The target was an archaeal GINS subunit domain-containing protein, possibly a single domain of it. Its binding site combined a helical surface, rich in charged and hydrophobic side chains, with neighboring strands and loops.

Target sequence: MKLCSEAKDEMNRFEMMFLNEARECIFQKPIPEIFVGGRKLGPFKKGDRASFPNWIIERFLKHDIVDIVPEDAYDSLRRLQNLYREEEKQPHKLQTFQPFLYTALSRKVLRLQSDRTSIDPRKYDEIEKLQRMVPFLVETRLSKILRVAKSGAYQDKRKQMAYEERWLCEELIDLLSGWRQNIME

Starting design, a 69-residue minibinder: GNMTKEEVREFVLEYFQIMYALNKLFGEGVTDEQFAEQIRAFLRKLLAIDYGLTEEDIEEITEEVMANV

The two are predicted to dock like this:
Amino acid sequence: MKLCSEAKDEMNRFEMMFLNEARECIFQKPIPEIFVGGRKLGPFKKGDRASFPNWIIERFLKHDIVDIVPEDAYDSLRRLQNLYREEEKQPHKLQTFQPFLYTALSRKVLRLQSDRTSIDPRKYDEIEKLQRMVPFLVETRLSKILRVAKSGAYQDKRKQMAYEERWLCEELIDLLSGWRQNIME
Amino acid sequence: GNMTKEEVREFVLEYFQIMYALNKLFGEGVTDEQFAEQIRAFLRKLLAIDYGLTEEDIEEITEEVMANV
Repeated sequence: MKLCSEAKDEMNRFEMMFLNEARECIFQKPIPEIFVGGRKLGPFKKGDRASFPNWIIERFLKHDIVDIVPEDAYDSLRRLQNLYREEEKQPHKLQTFQPFLYTALSRKVLRLQSDRTSIDPRKYDEIEKLQRMVPFLVETRLSKILRVAKSGAYQDKRKQMAYEERWLCEELIDLLSGWRQNIME
Repeated sequence: GNMTKEEVREFVLEYFQIMYALNKLFGEGVTDEQFAEQIRAFLRKLLAIDYGLTEEDIEEITEEVMANV
């Protein structure tokens, strides 16, 4: 019960970190200049490139105002499908996840599910594919994370892990260390 | 890594002021009452994180945001 509570708190912390991280976008529709709290946002025209914190990007994505540039679109269906394929294909290797991958995917699913004004069949198809694939990816990653925690390879592998996986692996290492230290006393 | 309480307050002020402007731009139809509840719900998620927020802070920060939109 305490550990489940701590997990939720850490997931909320990673969410705050994600919301503050910037990604680059390309405008698909114009927006006018707006003034907020003494600061200027815009104007932007179709084809303009700009970087924003993810909390702004999500609003623009909801209204089809921007697309995320390919280099920053680590949560795209295509990128995830390729990542899952490689993860399964190489059971001995931990593929490199972008640190915010899980947070970005979770928020993407919520956004796509909440879009009441969209009649775009591609959005419904995407959410179905994400919802089917993500649990299998998570279970495959969990198996590899457990092996890393058990073997002591964390320092070599941590950069390949999303933040949620790093937190899990560190907690497992501490638990296993305590268990190993005390089982024969 | 961990944000201070003041840093969280400053983030929330900027976040929701811009969110309010974007809601108007996109014609979201969100009332001020609904918007204030969105602020409170967001801040309640943060109570369990070691930022030092209290229930009193939630109402104070929400009122501050609404005074500045």

All structures and outcomes here were computed, so they reflect predictions about the interface and not measurements of binding. Each variant was made from, and compared with, the best design so far, called the parent.

## Variant 1: Met3Leu and Lys45Asn

Together, Met3Leu and Lys45Asn ranked lower than the starting design. In binder helix 2, Asn45 kept a backbone hydrogen bond to target Asn12 but lost the lysine's salt bridge to Glu15. Binder loop residue 3 only grazed the target either way, while contacts shifted along helix 2. The lost charge pair was a plausible cause, though the mutations were not separated here.

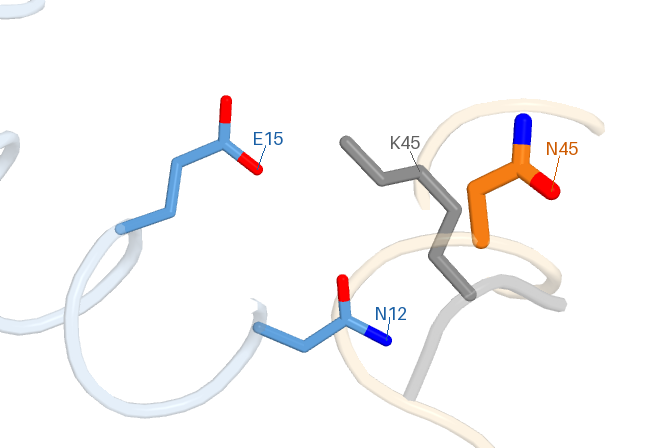
Lys45Asn beside target Asn12 and Glu15, with the old side chain gray, the new one orange and target residues blue. Only one of the repeated predictions is pictured each time, with dashes for its possible hydrogen bonds; the text counts only contacts that most of the models share.

## Variant 2: Met19Ser

Met19Ser was predicted to be neutral and was not kept. In helix 1, methionine had rested against target Arg59, which the short serine hardly reached. A new salt bridge between binder Asp50 and target Arg13 may have compensated.

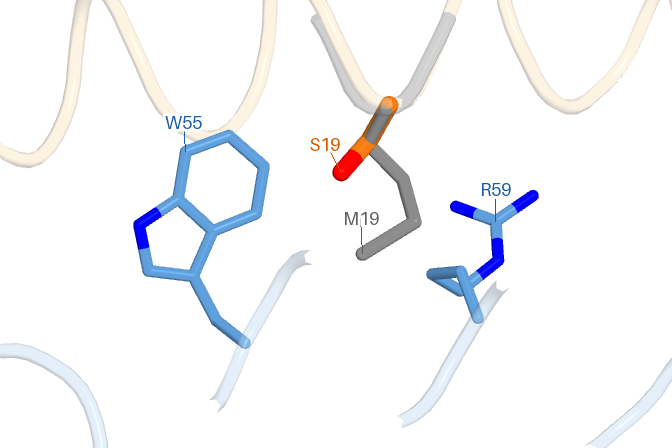
Met19Ser with target Trp55 and Arg59.

## Variant 3: Ala21Leu

Predicted binding was far weaker with Ala21Leu. The helix 1 alanine had just brushed target Ile34 and Val36, whereas leucine pressed against Val36. Added contact alone does not explain the loss, but the larger side chain may have disturbed how the helix sat against this strand.

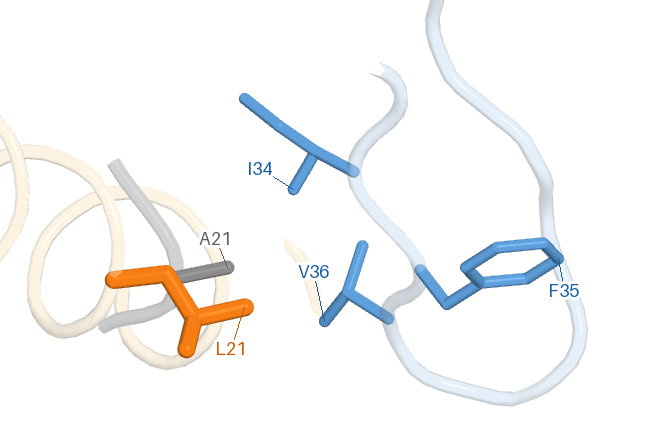
Ala21Leu with target Ile34, Phe35 and Val36.

## Variant 4: Asn2Asp

Asn2Asp ranked about level with the parent, which stayed in place. This binder loop residue lost its hydrogen bond to target Arg13 and, despite its new negative charge, formed no salt bridge. The original bond probably contributed little.

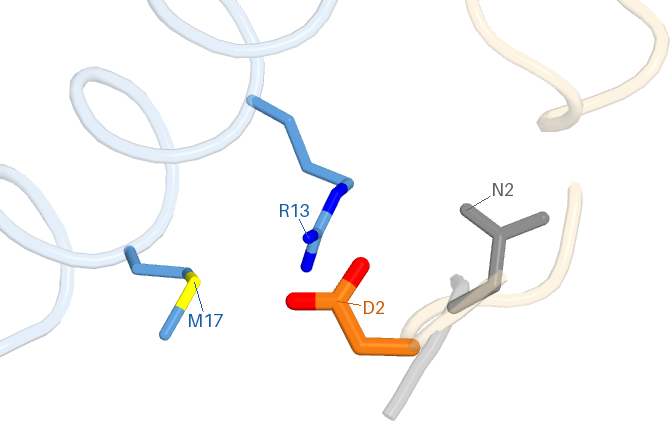
Asn2Asp with target Arg13 and Met17.

## Variant 5: Glu14Ile

Glu14Ile left predicted binding essentially unchanged and was set aside. On helix 1, a salt bridge to target Arg39 gave way to nonpolar contact with the same residue. Arginine has a hydrocarbon stem as well as a charged tip, which may explain why either partner served.

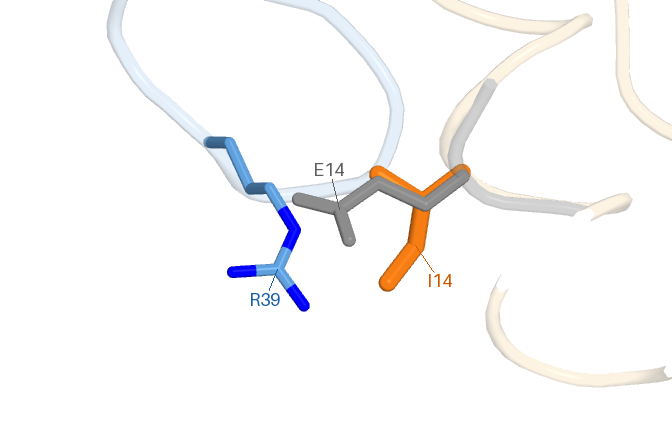
Glu14Ile with target Arg39.

## Variant 6: Phe11Gly

Phe11Gly was predicted to be deleterious. The ring had reached from helix 1 to target Met16, Asn20 and Trp55, while glycine made no lasting contact, and helix 2 lost some contacts too. Removing the ring probably left a gap, and glycine also tends to destabilize helices.

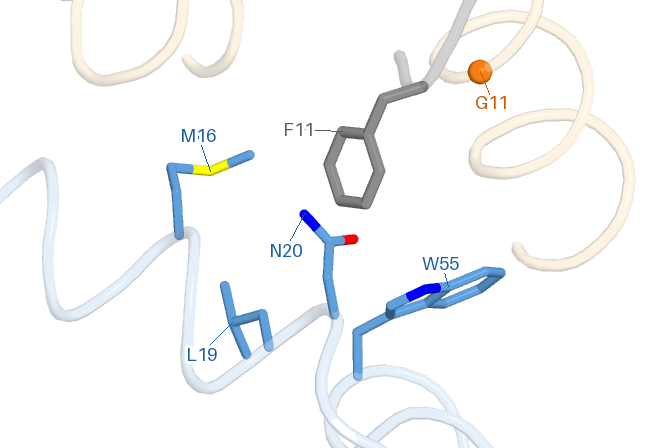
Phe11Gly with target Met16, Leu19, Asn20 and Trp55.

## Variant 7: Lys45Thr

On its own, Lys45Thr was computed to be unfavorable. Like asparagine earlier, threonine preserved the backbone hydrogen bond to target Asn12 but gave up the salt bridge to Glu15. That pairing seemed to outweigh any repulsion between the lysine and nearby target Arg107.

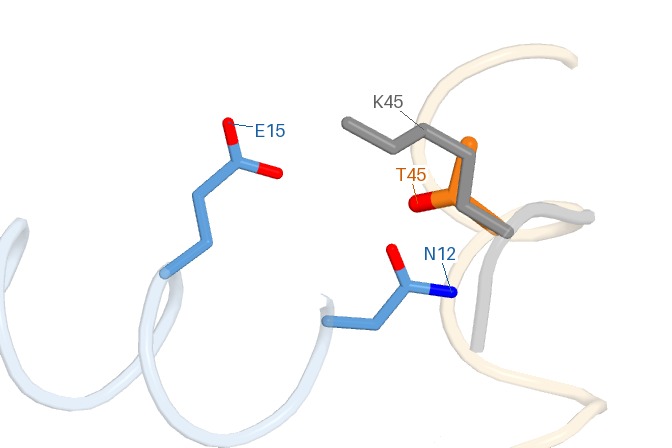
Lys45Thr with target Asn12 and Glu15.

## Variant 8: Met3Arg

The loop mutation Met3Arg was expected to hurt binding, so the starting design remained the parent. Both side chains only skimmed target Met16 and Asn20, and the contacts did not explain the result.

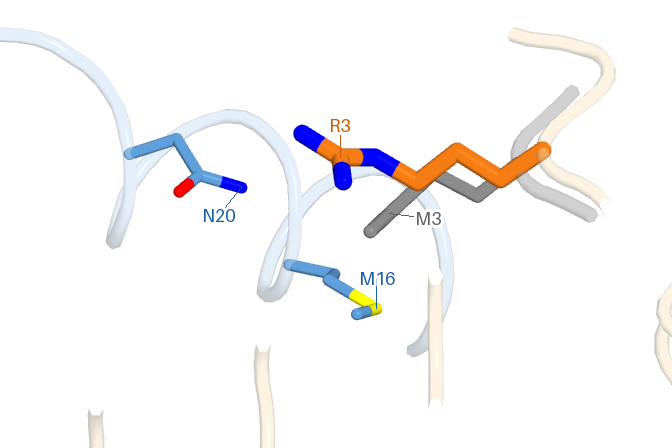
Met3Arg with target Met16 and Asn20.

## Variant 9: Glu14Phe and Tyr15Arg

The pair Glu14Phe and Tyr15Arg ranked higher and gave a new parent. In helix 1, Phe14 traded the salt bridge with target Arg39 for close contact with Arg39 and Trp55. Binder Arg15 lay against target Trp55, as the tyrosine had. Tryptophan can interact well with both aromatic rings and cations, but neither mutation could be credited alone.

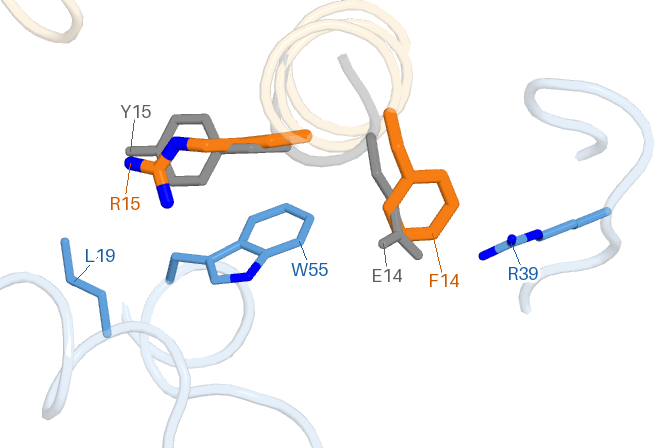
Glu14Phe and Tyr15Arg with target Leu19, Arg39 and Trp55.

## Variant 10: Phe14Gln

With Phe14Gln, predicted binding was stronger, and Gln14 was carried forward alongside Arg15. Glutamine maintained contact with target Arg39 and Trp55, so a ring was not needed there. Among other shifts, binder Glu10 gained a salt bridge to target Arg39. A flexible, polar side chain may have suited this partly charged spot better.

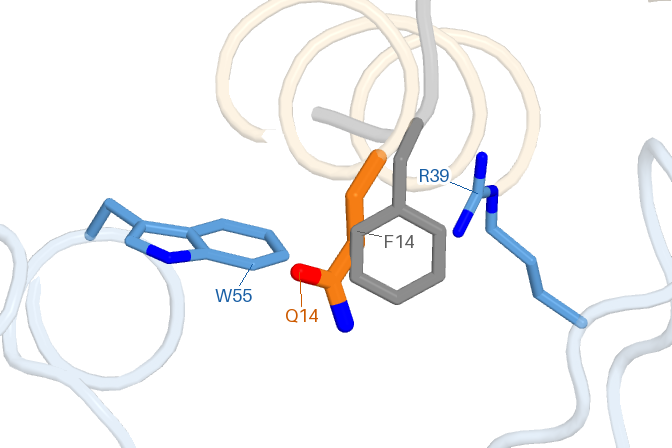
Phe14Gln with target Arg39 and Trp55.

## Variant 11: Ile18Trp and Ala48Leu

Combining Ile18Trp with Ala48Leu was computed to be unfavorable. In helix 1, Ile18 had touched target Arg39 and Trp55, whereas tryptophan spread across Val36, Leu41, Trp55 and Ile56. Residue 48 in helix 2 stayed at the fringe. The salt bridge from binder Glu10 to target Arg39 disappeared. Extra bulk may have unsettled the fit, though either mutation could have been responsible.

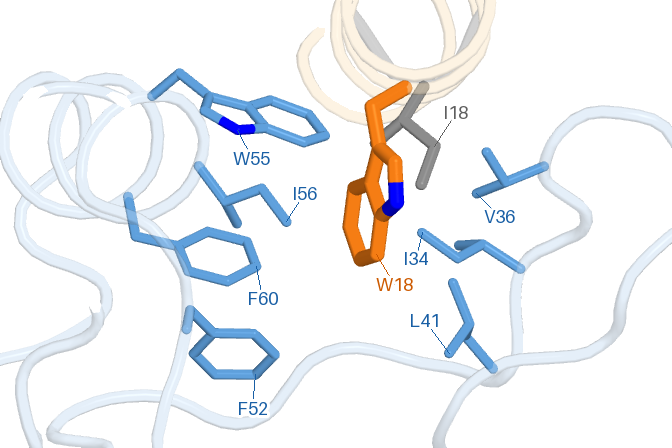
Ile18Trp with surrounding target residues, including Val36, Leu41, Trp55 and Ile56.

## Variant 12: Leu46Tyr

Leu46Tyr was predicted to be beneficial and became part of the parent. From helix 2, leucine had leaned on target Met16. Tyrosine kept that contact, extended to target Asn12 and Glu15, and hydrogen-bonded to Glu15. A ring tipped with a hydroxyl appeared to suit this patch, where a nonpolar side chain adjoined an acidic one.

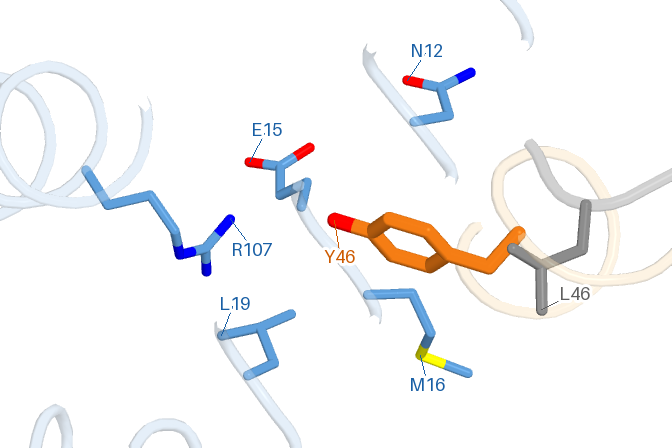
Leu46Tyr with target Asn12, Glu15, Met16, Leu19 and Arg107.

## Variant 13: Phe26Tyr

Phe26Tyr weakened predicted binding. The helix 1 phenylalanine had nestled among target Arg59, Phe60, His63 and Ile65, but tyrosine retained only His63 and Ile65. Its hydroxyl gained no hydrogen bond to the target and may have displaced the ring from a snug pocket.

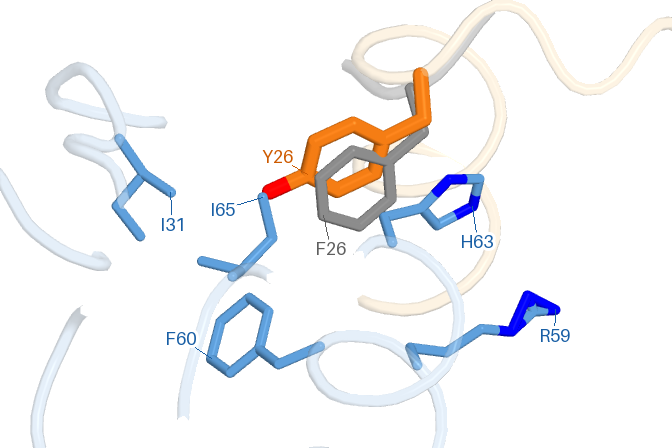
Phe26Tyr with target Ile31, Arg59, Phe60, His63 and Ile65.

## Variant 14: Met19Val

Met19Val made little difference to the ranking and was not adopted. Valine stayed against target Trp55 but lost methionine's contact with Arg59. Together with the earlier serine, this suggested a tolerant position on helix 1.

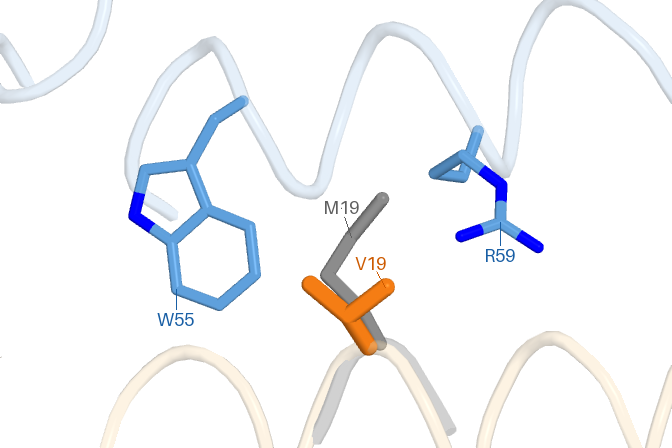
Met19Val with target Trp55 and Arg59.

## Variant 15: Ile49Val

Ile49Val was computed to be neutral, leaving the parent unchanged. In this parent, the helix 2 isoleucine made only glancing contact with target Asp9 and Arg13. Valine did likewise, so trimming a carbon probably removed little of value.

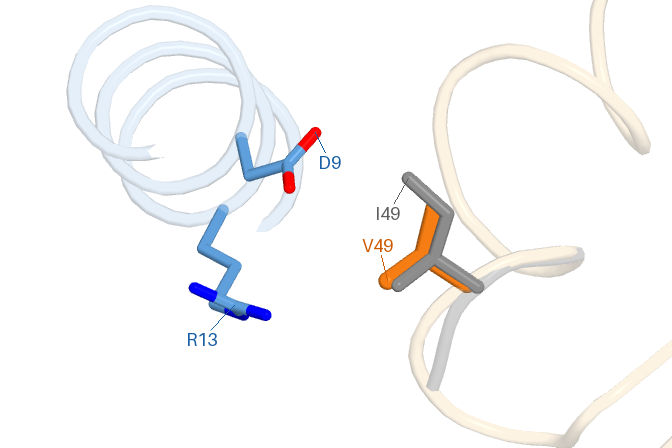
Ile49Val with target Asp9 and Arg13.

## Variant 16: Phe11Tyr and Asn23Asp

The variant carrying Phe11Tyr and Asn23Asp, both in helix 1, ranked about the same as the parent and was not kept. Tyr11 held on to target Met16 and added a hydrogen bond to Asn20. Binder Asp23 replaced a hydrogen bond to target Arg59 with a salt bridge. The cost of stripping water from these polar groups may have offset the gains, or the mutations may have cancelled each other.

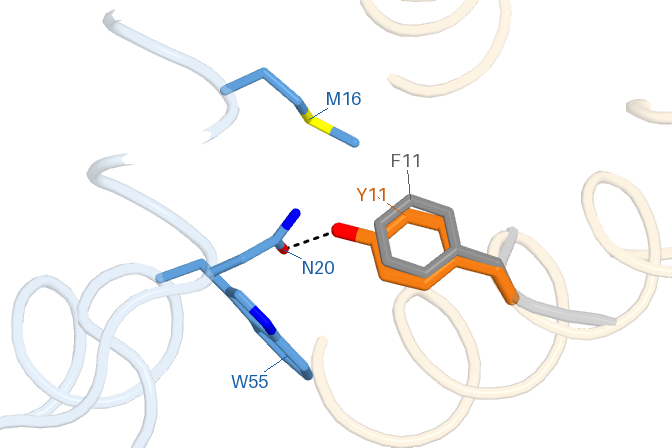
Phe11Tyr with target Met16, Asn20 and Trp55.

## The resulting design

Variant 12 was the best overall and ranked far higher than the starting design. It carried Glu14Gln, Tyr15Arg and Leu46Tyr, and its interface was predicted with confidence.

Final sequence: GNMTKEEVREFVLQRFQIMYALNKLFGEGVTDEQFAEQIRAFLRKYLAIDYGLTEEDIEEITEEVMANV

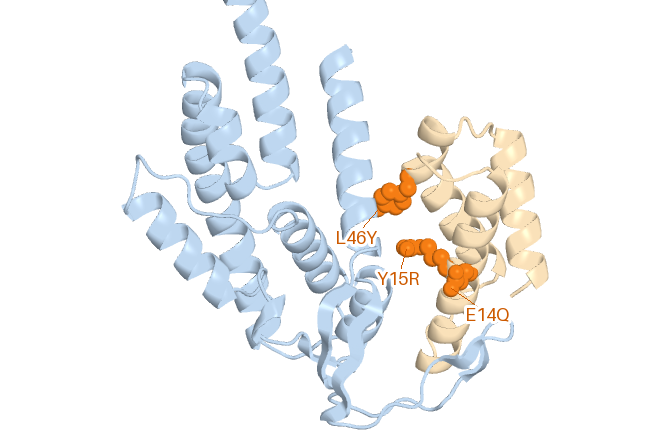
The final complex, with the target pale blue, the binder pale orange and side chains that differ from the start as orange spheres.

On binder helix 1, the predictions favored an aromatic ring at position 11 against target Met16, and phenylalanine at 26 in the pocket around target Phe60. Near target Arg39 and Trp55, they preferred glutamine to phenylalanine at 14, accompanied by an arginine at 15 that was never tested alone. On helix 2, they favored lysine at 45 and tyrosine at 46, both engaging target Glu15.

The binder's nonpolar Ile18, Leu22 and Leu25 also lined the modelled interface, and its Glu28 paired with target Arg59 and Lys62, although their individual contributions were not isolated. Binder positions 2, 19 and 49 tolerated the substitutions tried, without gain.

The predictions argued most strongly against enlarging the binder's Ala21 to leucine. They also disfavored glycine at 11, a hydroxyl on the ring at 26, loss of the positive charge at 45, arginine at 3, and the bulky combination of Trp18 and Leu48.